User: The target is a BetI-type transcriptional repressor C-terminal domain-containing protein from Nocardia.

Target sequence: MLNLGAFGGGAALRDREYSALYARQAALLRRGQDHGQLRADLDPQLLAVTYQGMVDSMLDYLDTNPDVDPLTYADHVADVLLAGITPPGKR

Starting nanobody, numbered sequentially rather than by an antibody scheme: QVQLQESGGGLVQPGGSLRLSCAASGSALIILLMGWYRQAPGKQRELVAAIITKKNTNYADSVKGRFTISRDNAKNTVYLQMNSLKPEDTAVYYCTAITLSTMEEYWGQGTQVTVSS

Model: Every structure and outcome here comes from a computational prediction, with nothing measured in a lab.

User: The backbone of binder Ser101, in CDR3, hydrogen-bonds to target Tyr51. What does Ser101Lys do?

Model: It comes out behind in the prediction, so the starting design remains the incumbent. No reliable pose emerges; lysine may be too long for this spot.

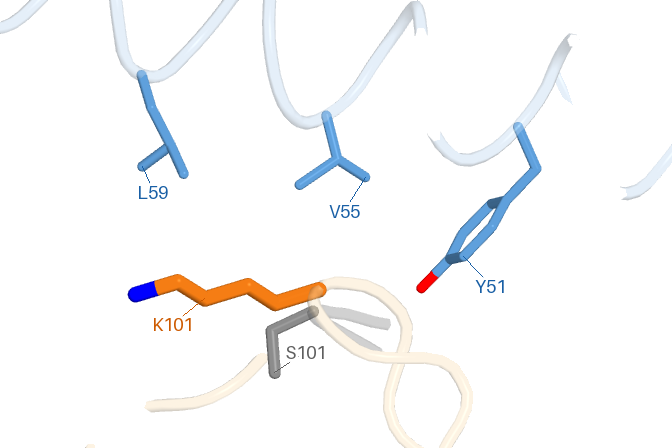
Ser101Lys, with the old side chain gray, the new one orange, and target Tyr51, Val55 and Leu59 blue. Dashes in these pictures mark polar contacts in a single prediction; a bond that most other predictions lack is treated as absent in the text.

User: What about Ala50Gln in CDR2, where the alanine has a backbone hydrogen bond to target Gln37?

Model: The modelled interaction gets weaker. The binder's placement is uncertain, but a larger side chain could obstruct the close approach that bond needs.

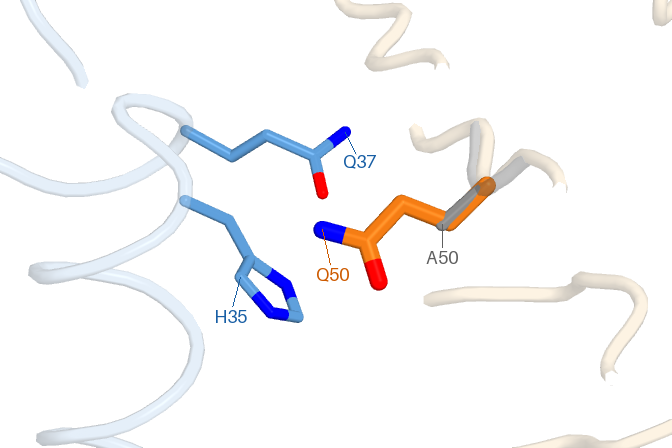
Ala50Gln laid onto the earlier pose, beside target His35 and Gln37.

User: Binder Leu32, in CDR1, only grazes target Ala78 and Leu82. How does Leu32Met fare?

Model: It comes out far ahead in the prediction and becomes the incumbent. Methionine rests against target Leu82, although binder Leu100 stops packing against target Tyr51. A flexible, unbranched chain probably reaches this hydrophobic patch more easily.

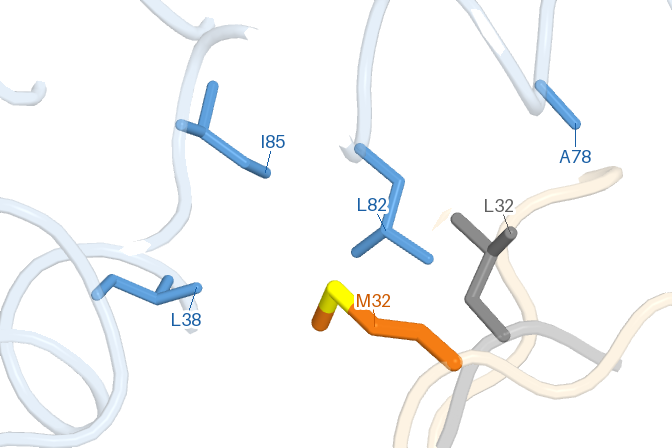
Leu32Met with target Leu38, Ala78, Leu82 and Ile85.

User: And Leu100Ile in CDR3? The leucine touches target Ala78 and Leu82, with a backbone hydrogen bond to Tyr51.

Model: The prediction is about level, so the incumbent stays. Isoleucine keeps those contacts and adds target Leu81, suggesting that either isomer fits the loop as it stands.

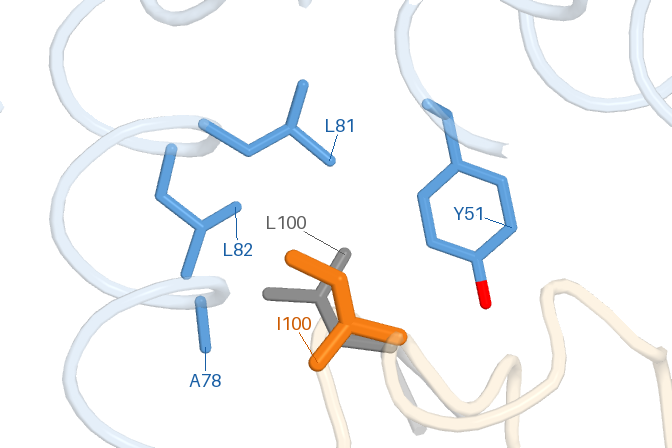
Leu100Ile with target Tyr51, Ala78, Leu81 and Leu82.

User: Binder Thr57, in CDR2, just brushes target Gln37. What happens with Thr57Gly?

Model: The modelled interaction gets much weaker, with no dependable pose. So slight a contact hardly explains this; glycine may loosen the loop.

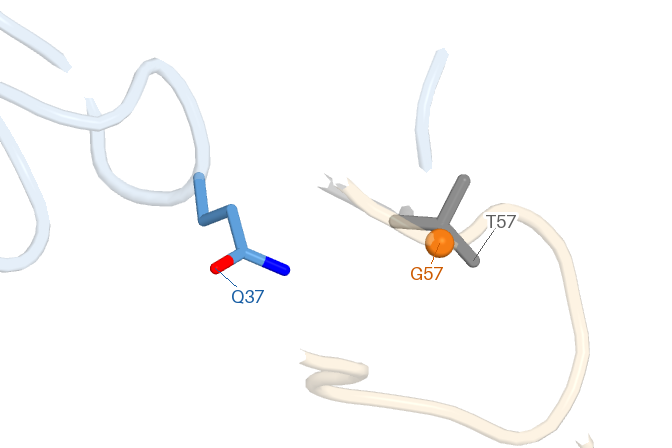
Thr57Gly laid onto the earlier pose, near target Gln37.

User: Next door, binder Asn58 lies against target Gln37. What does Asn58Tyr give?

Model: This variant falls far behind in the prediction. It has no clear placement, perhaps because the rigid aromatic ring is hard to accommodate.

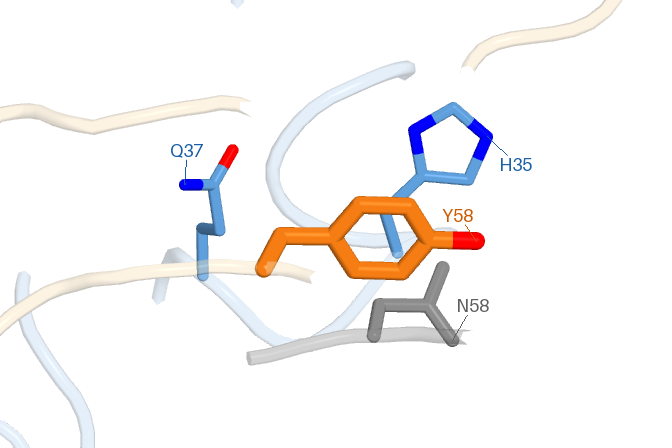
Asn58Tyr with target His35 and Gln37.

User: Binder Asn56, also in CDR2, hydrogen-bonds with target Gln37 through backbone and side chain, and touches target Lys90. What about Asn56Arg?

Model: A much weaker modelled interaction results, and the pose is unresolved. Arginine probably cannot reproduce the short amide's hydrogen-bond geometry, and it brings positive charge near the target's lysine.

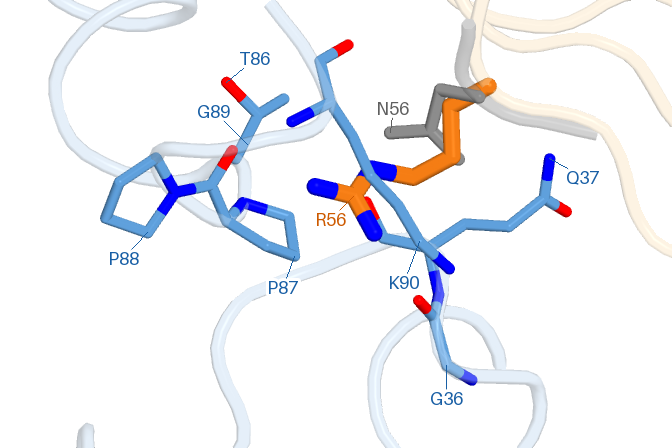
Asn56Arg laid onto the earlier pose, with target residues including Gln37 and Lys90.

User: How about Lys55Tyr? This CDR2 lysine leans against target Lys90.

Model: The prediction puts it far behind. Without a trustworthy pose the cause is unclear, though the loop may suit a slender chain better than a ring.

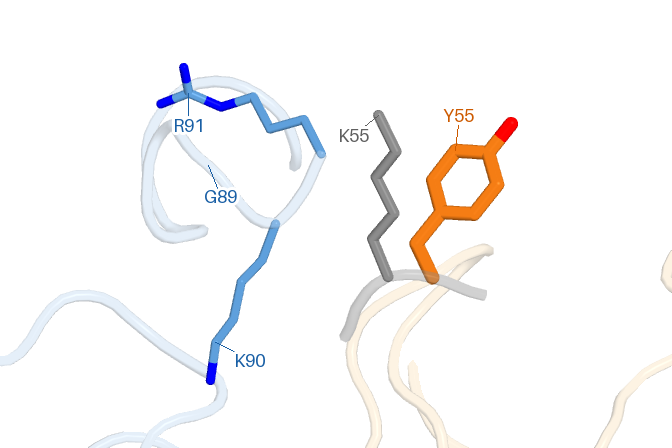
Lys55Tyr laid onto the earlier pose, beside target Gly89, Lys90 and Arg91.

User: In CDR3, the backbone of Thr102 hydrogen-bonds to target Tyr51. What does Thr102Pro do?

Model: The modelled interaction gets stronger, making this the incumbent. Proline has no consistent target contact, binder Ser101 and Met103 lose their backbone bonds to target Tyr51, and binder Lys55 leaves target Lys90. In exchange, binder Leu100 packs against Tyr51 again, and the Met103 backbone bonds to target Gln25. Proline's ring restricts the backbone, so it may hold CDR3 in a useful shape.

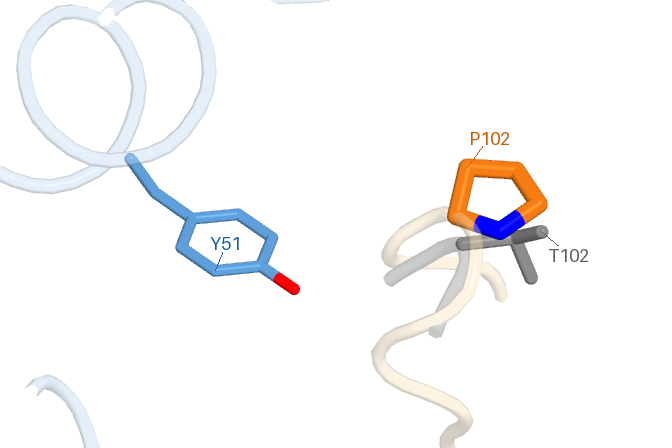
Thr102Pro beside target Tyr51.

User: Binder Leu100 now touches target Tyr51, Ala78, Leu81 and Leu82. What does Leu100Ile do in this setting?

Model: Here it comes out behind in the prediction. Isoleucine keeps target Tyr51 and Ala78 but loses both leucines, and binder Met103 loses its bond to target Gln25. A stiffer loop may be less able to accommodate branching close to the backbone.

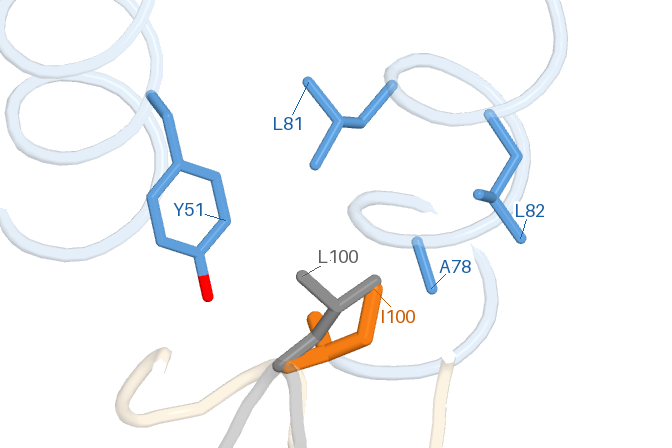
Leu100Ile among target Tyr51, Ala78, Leu81 and Leu82.

User: And Asn56Arg on this incumbent, where the asparagine still bonds to target Gln37 and touches Lys90?

Model: Again the modelled interaction gets much weaker, with no settled pose. The CDR3 edit apparently does nothing to relieve the mismatch in CDR2.

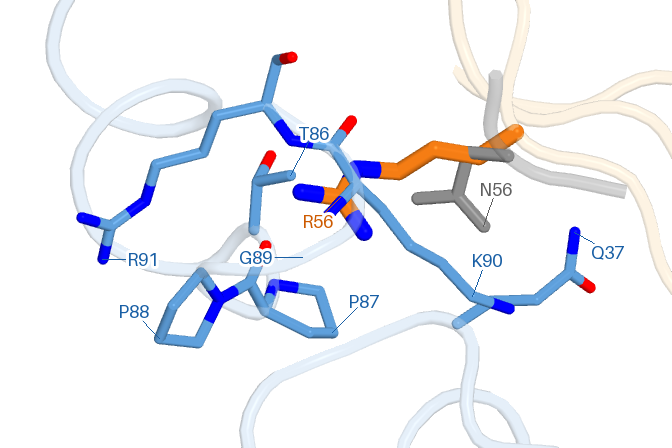
Asn56Arg laid onto the earlier pose, with target residues including Gln37, Lys90 and Arg91.

User: Binder Ile30, in CDR1, sits against target Ala74 and Asp75. How does Ile30His fare?

Model: It comes out ahead in the prediction and takes over as incumbent. Histidine hydrogen-bonds to target Asp75 and packs against it and Ala78. Binder Leu29 gains target Pro70 and Ala74, and binder Met32 gains Ala78, while binder Ile52, Ile98 and Leu100 lose contact with target Gln37, Leu28 and Ala78, respectively. The likely benefit is giving the aspartate a polar partner in place of a hydrocarbon.

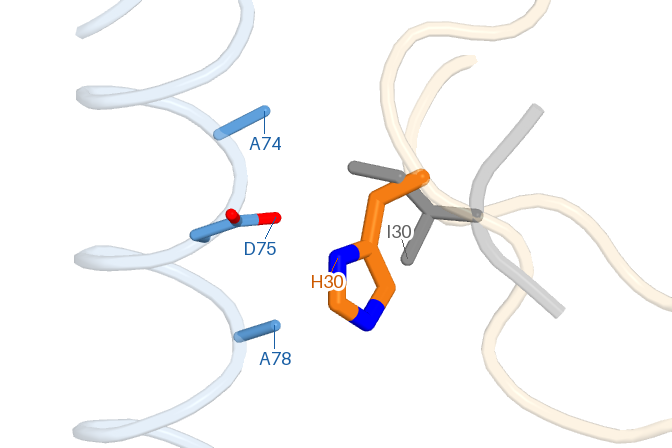
Ile30His with target Ala74, Asp75 and Ala78.

User: Binder Glu105, in CDR3, touches target Leu28 and forms a salt bridge with target Arg31. What about Glu105Arg?

Model: It lands far behind in the prediction, without a reliable placement. Reversing the charge presumably turns attraction to Arg31 into repulsion.

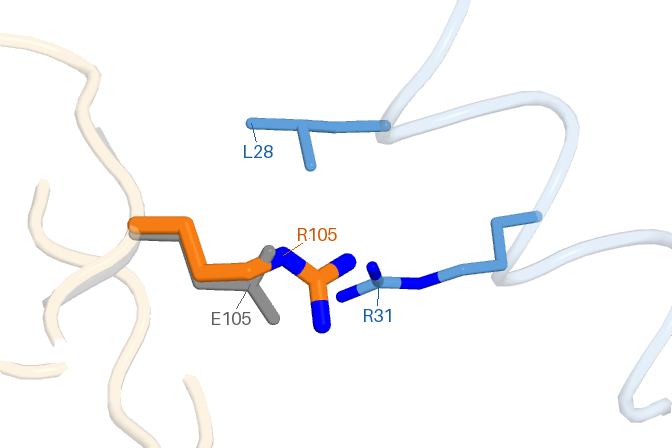
Glu105Arg laid onto the earlier pose, near target Leu28 and Arg31.

User: What does Asn56Trp do, replacing the asparagine that bonds to target Gln37 and touches Lys90?

Model: The modelled interaction weakens sharply, and no convincing pose appears. Like arginine, tryptophan is large and lacks the amide, suggesting that this site depends on compact hydrogen bonding.

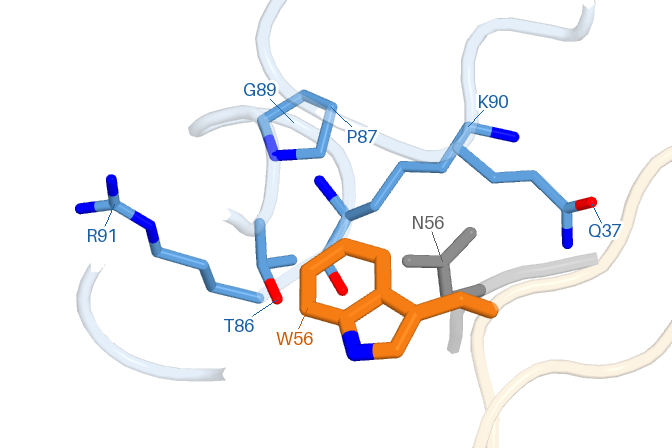
Asn56Trp laid onto the earlier pose, with target residues including Gln37, Thr86 and Lys90.

User: Binder Lys55 now rests against target Arg91. What follows from Lys55Gly?

Model: The variant comes out far behind in the prediction. Glycine makes no lasting contact, and binder Met32, Ala50 and Ile52 lose their links to target Ala78, Gln37 and Leu82, respectively. New contacts, including a salt bridge from binder Lys54 to target Asp79, do not compensate. Glycine may unsettle CDR2 through flexibility, as tyrosine might through bulk.

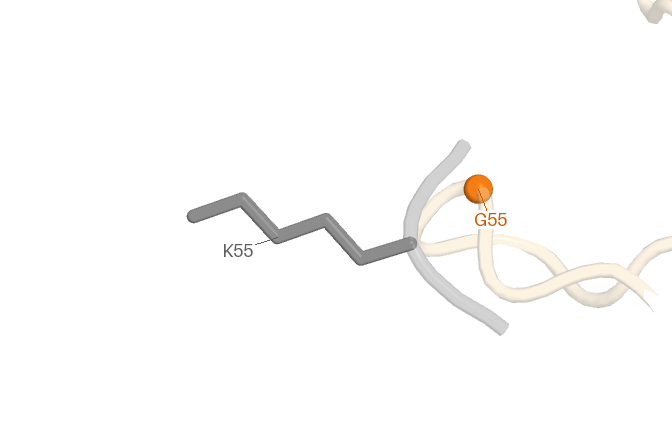
Lys55Gly, with the old binder laid onto the new pose and no target residue close enough to draw.

User: And Asn58Lys, where the asparagine now contacts target His35 and Gln37?

Model: The modelled interaction is essentially unchanged, and the incumbent stays. Lysine keeps both contacts, while binder Ile52 regains target Gln37. A flexible chain seems to fit where tyrosine's ring does not.

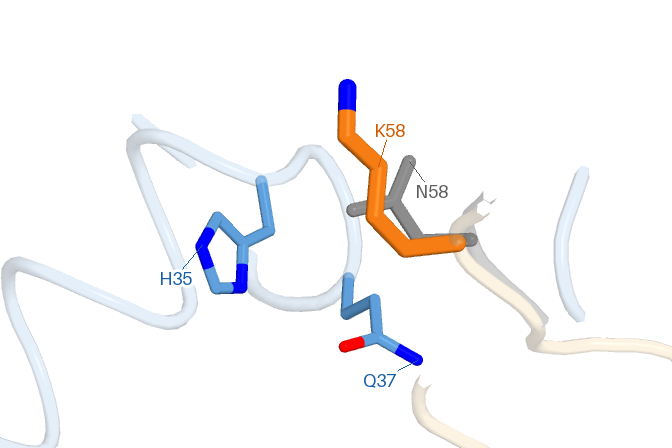
Asn58Lys with target His35 and Gln37.

User: What about Glu105Asp, shortening the residue that touches target Leu28 and pairs with Arg31?

Model: In the prediction it drops far behind. Both contacts survive, so they do not explain the drop. Elsewhere, binder Leu29 trades target Pro70 and Ala74 for Leu71, and binder Met32 loses target Ala78, while binder His30 and Tyr37 gain target Ala74 and His35, respectively. Keeping the salt bridge with a shorter chain may shift the whole binder.

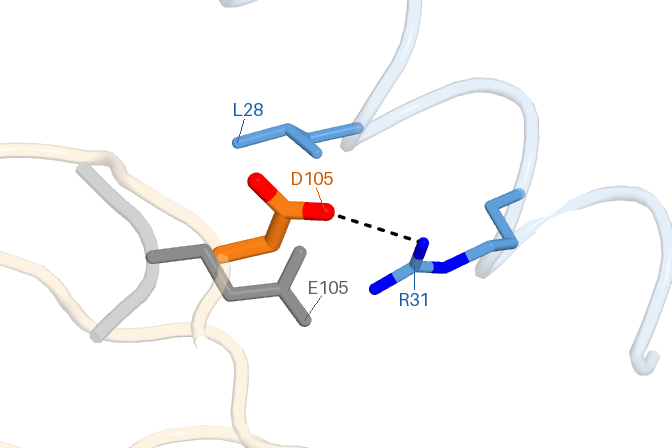
Glu105Asp with target Leu28 and Arg31.

User: Binder Ile52, in CDR2, packs against target Leu82. How does Ile52Val do?

Model: The modelled interaction gets much weaker. Valine still reaches Leu82, and binder Glu104 gains a salt bridge to target Arg24, but binder Ala50 and Asn56 lose hydrogen bonds to target Gln37. Isoleucine's extra carbon may help position CDR2 for those bonds.

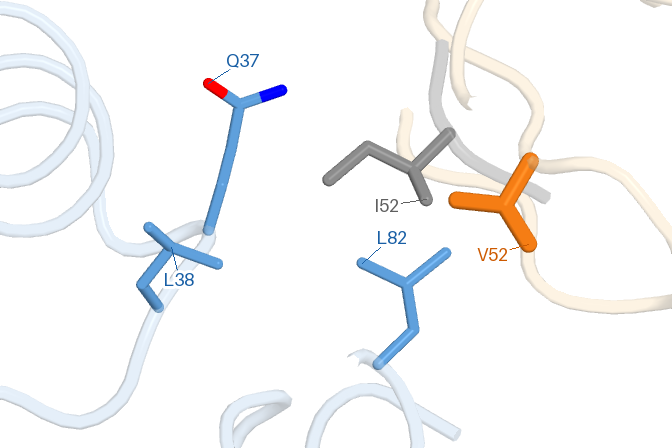
Ile52Val with target Gln37, Leu38 and Leu82.

User: Which design is best overall?

Model: The incumbent carrying Ile30His + Leu32Met + Thr102Pro, which comes out far ahead of the start and has a confidently predicted interface.

Its sequence: QVQLQESGGGLVQPGGSLRLSCAASGSALHIMLMGWYRQAPGKQRELVAAIITKKNTNYADSVKGRFTISRDNAKNTVYLQMNSLKPEDTAVYYCTAITLSPMEEYWGQGTQVTVSS

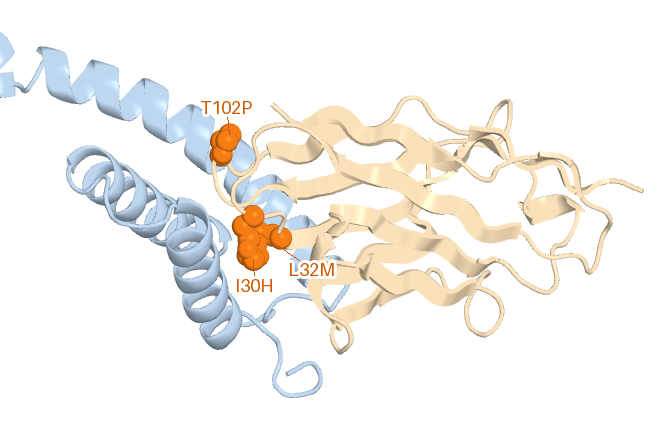
The final complex, with the target pale blue, the binder pale orange, and the Ile30His + Leu32Met + Thr102Pro side chains as orange spheres.

User: What does this target want from a binder?

Model: The predictions favor hydrophobic side chains against the target's helices: binder Met32 and Ile52 on target Leu82, and binder Leu100 and Met103 around target Tyr51, with binder Pro102 probably shaping that loop. They also favor well-placed polar partners: binder His30 for target Asp75, binder Asn56 for target Gln37, and the full reach of binder Glu105 for target Arg31. Binder position 58 accepts asparagine or lysine.

On the binder, the predictions argue against glycine at 55 or 57, tyrosine at 55 or 58, large replacements at 50, 56 or 101, shortening at 52 or 105, and positive charge at 105. Even a conservative edit depends on its setting: isoleucine at 100 is level in the prediction before Pro102 is present, and behind afterward.